Mutating a minibinder against a bacterial nuclease

The target is a bacterial nuclease, with this sequence: MAMTPEGKVKKKIVEQLKALGCYYFFPATGGYGKSGVPDIVGCYNGKFFGIECKAGKNTPTALQEKNLREISEAYGIACVVNEDNMNDIKQILGG

The binder starts from this sequence: MDASQREARREVRRLRRRLRHADRMSPRRAAALRRRLPLEINLFRMYAKKNGNEGVDVDADDDAD

Here is the predicted structure of the unmutated complex.
Amino acid sequence: MAMTPEGKVKKKIVEQLKALGCYYFFPATGGYGKSGVPDIVGCYNGKFFGIECKAGKNTPTALQEKNLREISEAYGIACVVNEDNMNDIKQILGG
Amino acid sequence: MDASQREARREVRRLRRRLRHADRMSPRRAAALRRRLPLEINLFRMYAKKNGNEGVDVDADDDAD
């Protein structure tokens, strides 16, 4: 079964998170969960991070942007990653 | 440029202006703005790609000048 373009981006991110030794997981969202949470969240060097995965010309929804901005306001690292920056995870997380 | 891209550009410009005087704000405030700025640049670039105007620099067009 072929992997979606967004799935390929997510795979590239996860490979780098593993290599860096990050703690990370994929939040489950349902009826009770907070909506629009990033696809990947975790901790690296004591900093919370949230990564929203996109492919092609796709952009975050308004709710996804709200969550990313809230992470940043709480001193975490928030970003949107697609094919243009999917190899830059070490730099994004502070190196 | 659509409304989302224009909003992201406005936020980048606002954050850069405020950060020019980071020494006059609390360290906590400055740290929050420094986390916000890369995200807003990231969002601006995402909308530029969606709208087909990736050549538009976040700083290139200033109606006030």

All structures and changes in binding described here come from a computational model that evaluates predicted interfaces, and none is measured.

The first mutant takes the starting design as its parent sequence and combines Arg36His with Asn42Lys, both in the binder's second helix. Arg36 lies against target Ser72 and forms a salt bridge with target Glu73, while Asn42 hydrogen-bonds to the backbone of target Val80. The pair is predicted to be very harmful. The model finds no reliable way to dock this mutant. Losing either polar contact could be responsible, and neither mutation is kept.

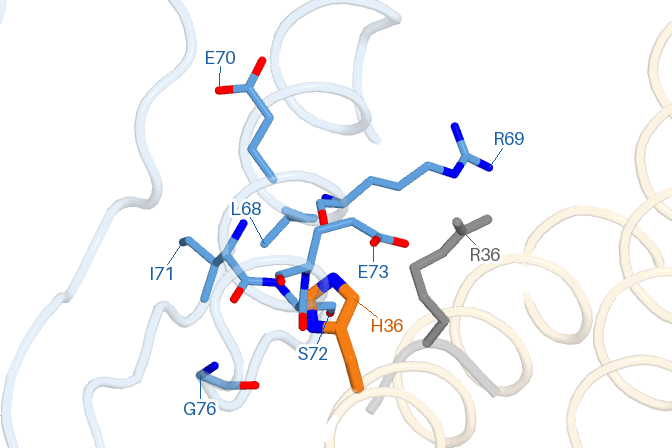
Arg36His is overlaid on the parent's pose, with the old side chain gray, the new one orange, and target residues including Arg69, Ser72 and Glu73 blue. Throughout, dashed lines are the polar contacts of just the one model drawn; only those that persist from model to model count as bonds in the text.

Farther along the same helix, Lys49Val replaces a lysine that hydrogen-bonds to the backbone of target Gly56 and pairs with target Asp84. The modelled interaction gets weaker. Valine rests against target Lys57, but this short, uncharged side chain can make neither polar contact, which probably explains the cost. Lys49 stays.

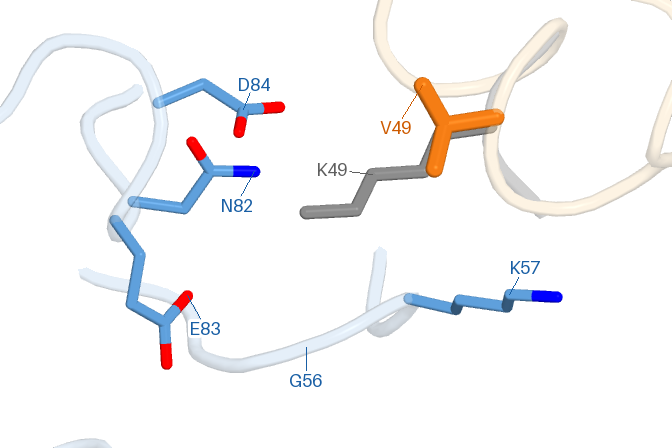
Lys49Val is shown with target Gly56, Lys57 and Asp84.

Pro38Arg and Leu39Phe change adjacent binder positions. Pro38 has no consistent partner on the target, whereas Leu39 nestles against target Leu68, Arg69 and Ala78. Together the mutations are predicted to be harmless, though without benefit. Phenylalanine keeps the leucine's partners, and arginine only grazes target Ile92 and Gly95. Binder Glu7 gains a salt bridge to target Arg69 while some packing on target Tyr75 disappears, so gains and losses may cancel. The parent sequence is unchanged.

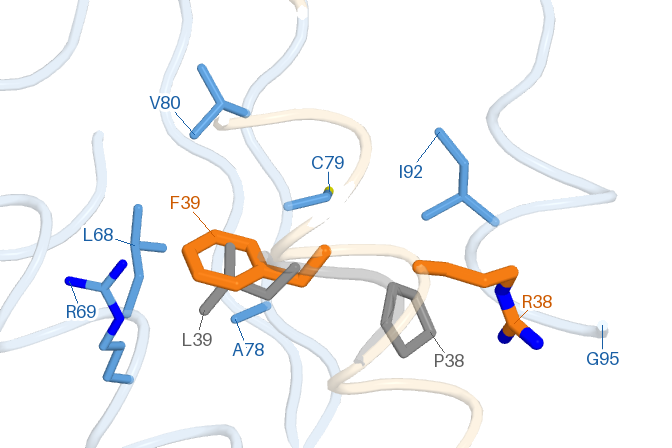
Pro38Arg and Leu39Phe appear with target Leu68, Arg69, Ala78 and Ile92.

Glu40Tyr puts an aromatic ring where the binder has a salt bridge to target Arg69. This is computed to be unfavorable. Tyrosine still leans on Arg69, but packing by a neutral ring seems a poor substitute for the attraction between opposite charges. The glutamate is retained.

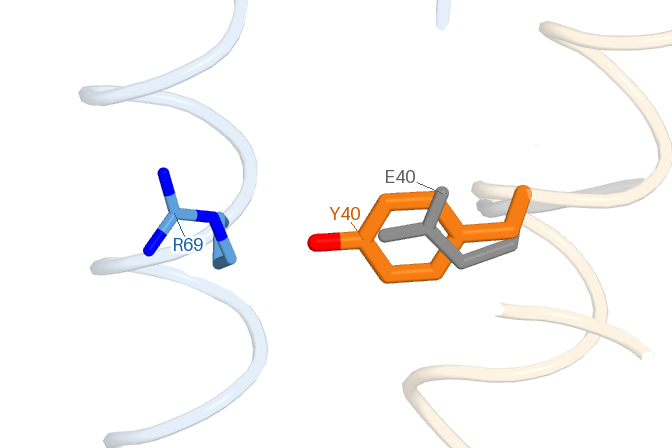
Glu40Tyr is shown beside target Arg69.

Leu43Ala shortens a binder side chain that touches target Pro60 and Glu65. The modelled interaction becomes much weaker, and no dependable complex emerges. Alanine's methyl group cannot fill the space of a leucine, so the mutation may leave a gap at the interface or deprive the binder's own fold of support. It is set aside.

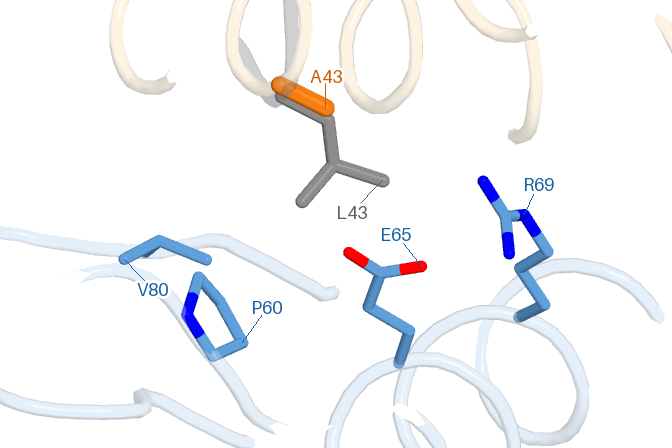
Leu43Ala is overlaid on the parent's pose near target Pro60, Glu65, Arg69 and Val80.

Lys49Asp reverses the charge of the binder residue that reaches target Gly56 and Asp84. The mutation is predicted to be harmful and is dropped. Asp49 hydrogen-bonds to target Lys57 through its own backbone, but the lysine's contacts are gone. Since neutral valine also does poorly, the loss of those contacts is a simpler explanation than charge repulsion alone.

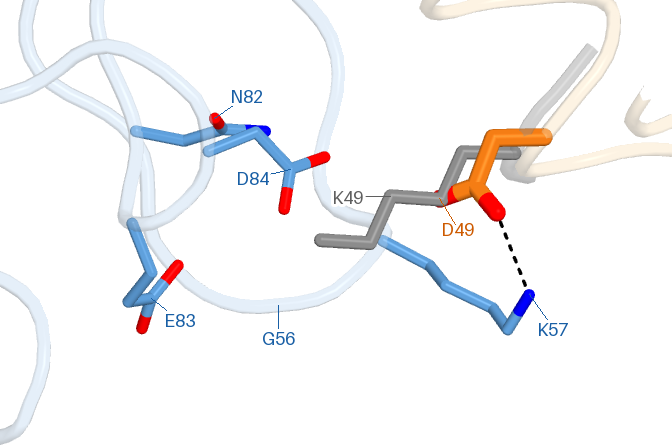
Lys49Asp is drawn with target Gly56, Lys57, Glu83 and Asp84.

Leu39Ile exchanges the binder leucine against target Leu68, Arg69 and Ala78 for its isomer. The change is computed to be strongly unfavorable. Isoleucine keeps Leu68 and picks up target Cys79, but loses Arg69 and Ala78. It branches closer to the backbone than leucine or the tolerated phenylalanine, which suggests that shape matters here as well as hydrophobicity. Leu39 remains.

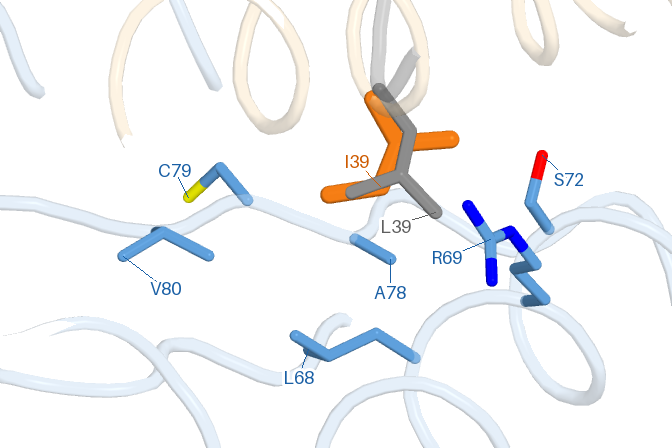
Leu39Ile is shown among target Leu68, Arg69, Ala78 and Cys79.

Arg35Met alters a binder residue that lies against target Ser72 and Tyr75, hydrogen-bonds to the Tyr75 backbone and sits near target Lys47. The modelled interaction gets stronger. Methionine gives up the hydrogen bond but preserves the packing and extends it to target Ile77. Its flexible, neutral side chain probably helps by adding hydrophobic contact and removing a positive charge from beside Lys47. Met35 enters the parent sequence.

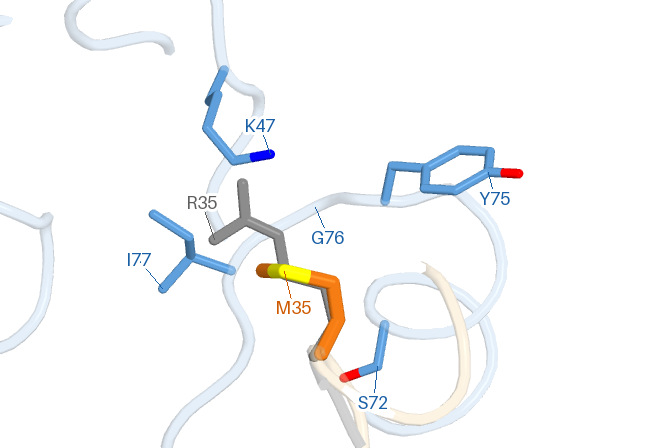
Arg35Met appears with target Lys47, Ser72, Tyr75 and Ile77.

On this new parent, Glu40Tyr is combined with Met46Arg. Binder Glu40 pairs with target Arg69, and Met46 contacts target Lys54, Val80 and Asn82. The combination is predicted to be severely harmful, leaving the binder's placement uncertain. Glu40Tyr was already costly alone, and an arginine near positive Lys54 and nonpolar Val80 may add to the trouble, although its effect is not isolated. Both are discarded.

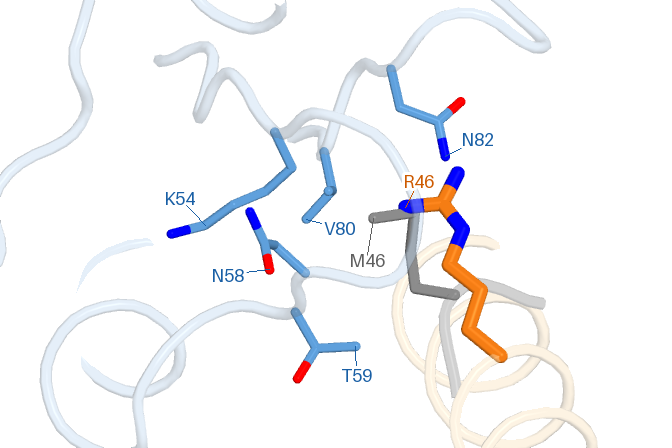
Met46Arg is shown with target Lys54, Thr59, Val80 and Asn82.

Leu43Ala is now tried with Met35 present, again trimming the binder leucine next to target Pro60 and Glu65. It is computed to be highly unfavorable, and once more there is no trustworthy docking to inspect. The gain at position 35 apparently cannot make up for the missing bulk, so Leu43 stays.

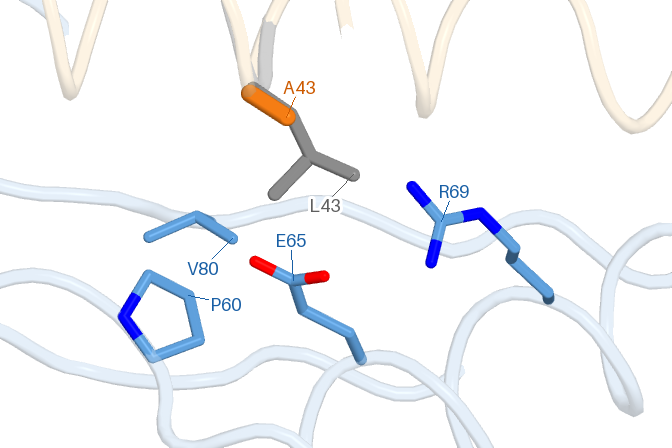
Leu43Ala is superimposed on the parent's pose beside target Pro60 and Glu65.

Arg28Phe and Lys49Glu lie far apart along the binder's second helix. Arg28 touches target Tyr75 and hydrogen-bonds to it through its own backbone, while Lys49 engages target Gly56 and Asp84. The modelled interaction gets far weaker. Phe28 makes no lasting target contact, and Glu49 lies against target Lys57 with its negative charge close to Asp84. Trading attraction for repulsion is a plausible cause, but the loss at position 28 may contribute too. Neither is carried forward.

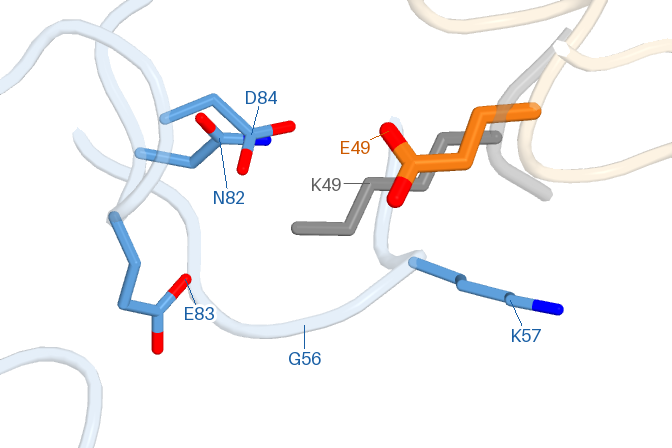
Lys49Glu is drawn with target Gly56, Lys57 and Asp84.

Arg36Glu reverses a binder charge situated between target Glu73, its salt-bridge partner, and the positive target Arg69. The arginine also touches target Ser72. This mutation is predicted to be very harmful. Glutamate keeps the Ser72 contact but faces a like charge in Glu73 and forms no bridge to Arg69. Glu73 therefore seems to determine which charge suits this position, and Arg36 is retained.

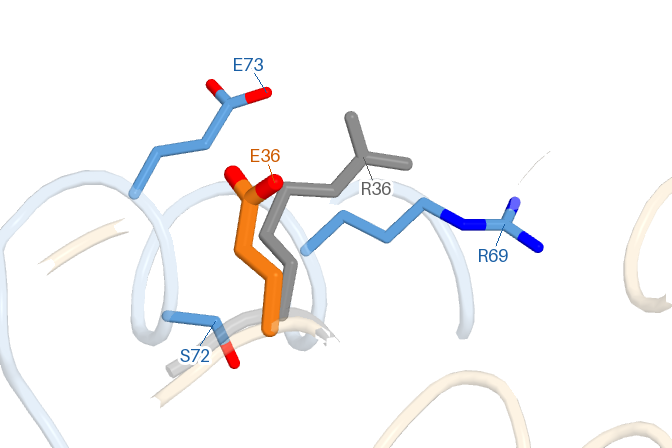
Arg36Glu is shown with target Arg69, Ser72 and Glu73.

The next mutant carries Arg29Leu and Leu39Ala. Binder Arg29 has no regular target contact in this parent, while Leu39 sits against target Leu68, Arg69 and Ala78. The result is computed to be strongly unfavorable, with no convincing bound arrangement. Lost packing at position 39 is the likelier cause, given the result with isoleucine, though a role for Arg29Leu cannot be excluded. The parent sequence stands.

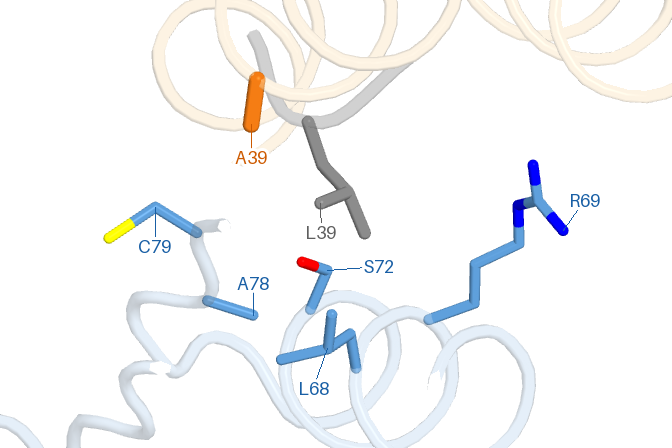
Leu39Ala appears among target Leu68, Arg69 and Ala78.

Asn42Tyr replaces the small binder amide that hydrogen-bonds to the backbone of target Val80. The modelled interaction is much weaker, and the binder can no longer be placed with confidence. A hydrogen bond to a strand's backbone demands a particular distance and angle, which the long, rigid tyrosine probably cannot meet without pushing the helix away. Asn42 is kept.

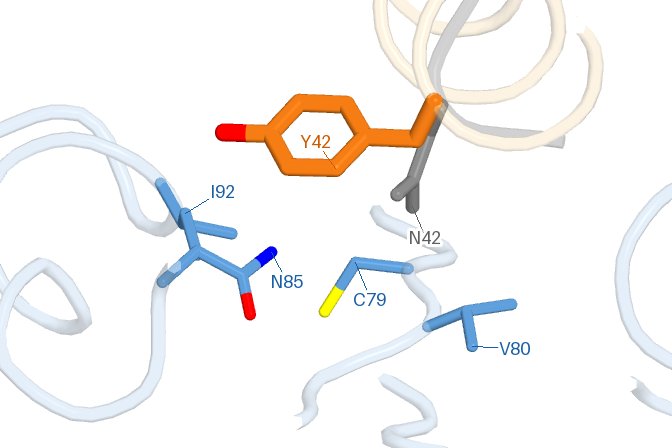
Asn42Tyr is shown with target Cys79, Val80, Asn85 and Ile92.

Ala32Ile enlarges a binder residue that touches target Glu73 in the current parent. The mutation is predicted to be helpful and joins Met35 in the parent sequence. Isoleucine has the same partner, while binder Arg28 loses its hold on target Tyr75. The larger side chain may bury more surface, but the contacts do not clearly explain the gain.

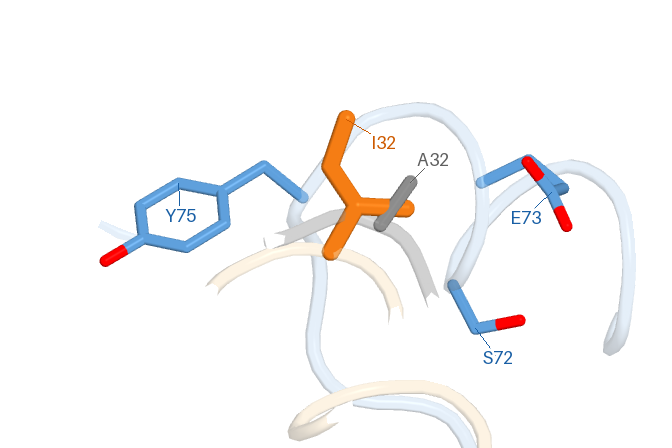
Ala32Ile is drawn beside target Ser72, Glu73 and Tyr75.

Pro38Phe places a ring at a binder position that has no persistent target contact. Computed binding is essentially unchanged. Phenylalanine reaches target Cys79 and Ile92, but binder Leu43 loses touch with target Pro60 and Glu65, and binder Met46 with target Lys54. New packing in one place may be offset by losses in another, and this mutant is not adopted.

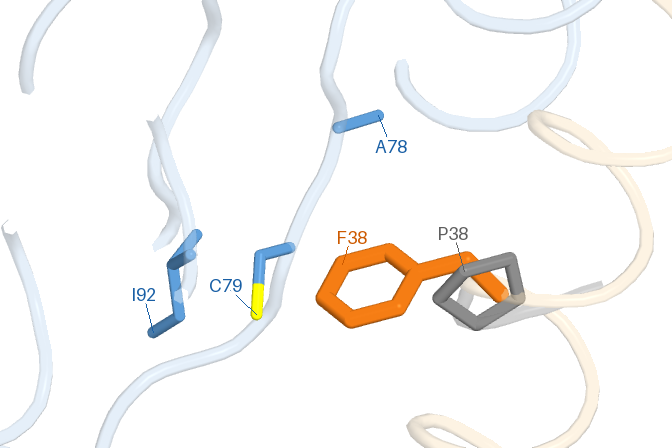
Pro38Phe is shown with target Ala78, Cys79 and Ile92.

Pro38Phe is then paired with Met46Ile, changing both the unengaged binder proline and the methionine that meets target Lys54, Val80 and Asn82. The pair is computed to be favorable, and both mutations enter the parent sequence. Phe38 again contacts target Cys79 and Ile92, while Ile46 settles against target Thr59 and Val80. Because Pro38Phe alone is neutral, Met46Ile appears to make the difference, perhaps through a more compact fit. Whether it would help without Phe38 is untested.

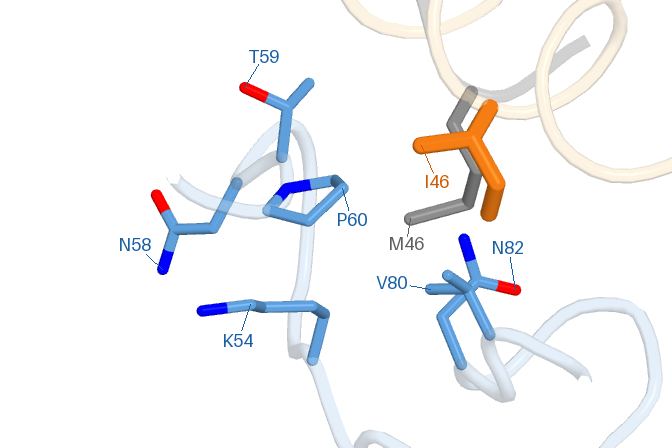
Met46Ile appears with target Lys54, Thr59, Val80 and Asn82.

Asn42Lys, this time alone, changes a binder residue that now touches target Cys79 as well as bonding to the Val80 backbone. The modelled interaction weakens sharply. Lysine still touches Val80, but hydrogen-bonds to target Asn82 instead, and binder Phe38 loses contact with Cys79. Taken with the tyrosine result, this suggests that asparagine's size and backbone bond are hard to replace. The mutation is rejected.

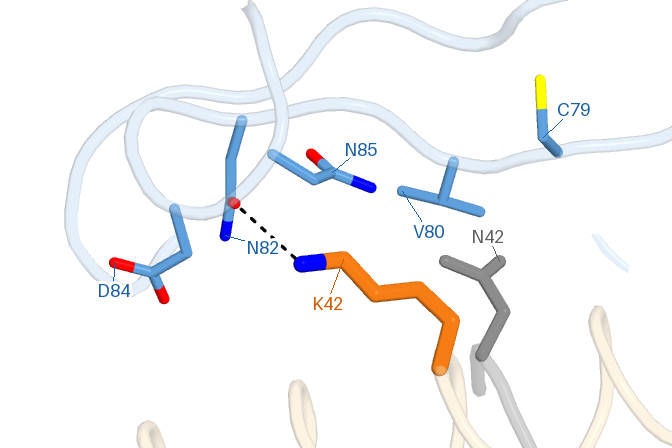
Asn42Lys is shown with target Cys79, Val80 and Asn82.

Lys50Phe substitutes a ring for the binder lysine resting on target Thr59. It is predicted to be harmful, so Lys50 remains. Phenylalanine touches the same threonine, and the contacts offer no clear reason for the difference.

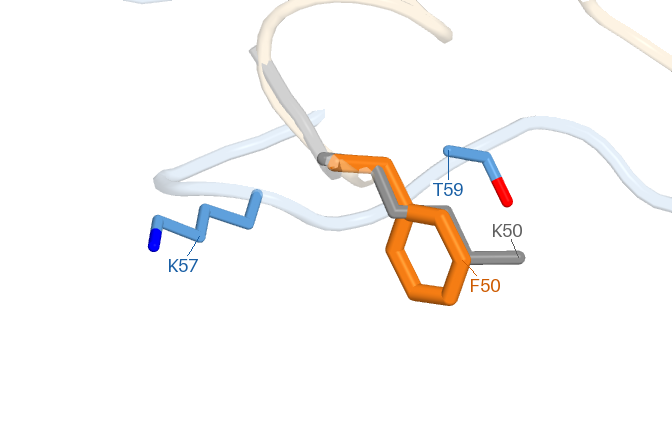
Lys50Phe is drawn with target Lys57 and Thr59.

The best design overall carries Ala32Ile, Arg35Met, Pro38Phe and Met46Ile. Its interface is modelled with confidence, and its predicted binding is far better than that of the starting design.

Its sequence is: MDASQREARREVRRLRRRLRHADRMSPRRAAILRMRLFLEINLFRIYAKKNGNEGVDVDADDDAD

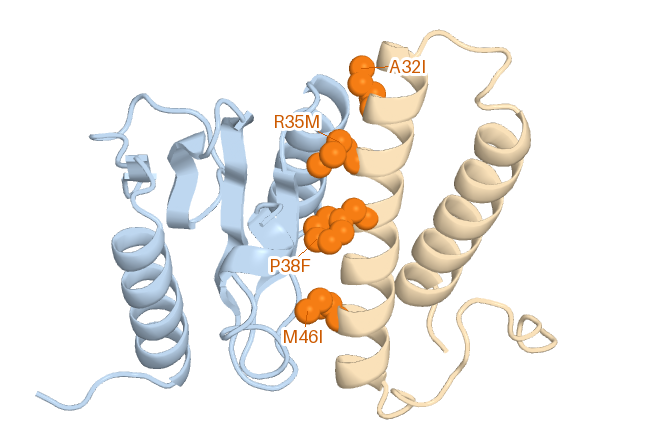
The whole final complex shows the target in pale blue and the binder in pale orange, with side chains that differ from the start as orange spheres.

Against this target, the predictions favor a binder helix that combines well-fitted hydrophobic side chains with specific polar contacts. They prefer isoleucine at 32 and methionine at 35, beside target Tyr75, and isoleucine at 46 against target Thr59 and Val80, with phenylalanine accommodated at 38. Position 39 suits leucine against target Leu68, Arg69 and Ala78; phenylalanine appears tolerable there, but isoleucine is best avoided. Shortening Leu43 to alanine is strongly disfavored in the earlier parents, although this leucine has no steady target contact in the final model.

Among the polar positions, the predictions favor Asn42 for its hydrogen bond to the target Val80 backbone, and disfavor the larger residues tried there. They also favor complementary charges: binder Arg36 with target Glu73, binder Glu40 with target Arg69, and binder Lys49 with target Glu83 and Asp84. Every tested mutant that removes or reverses one of these charges has weaker predicted binding. At position 50, lysine is preferred to phenylalanine.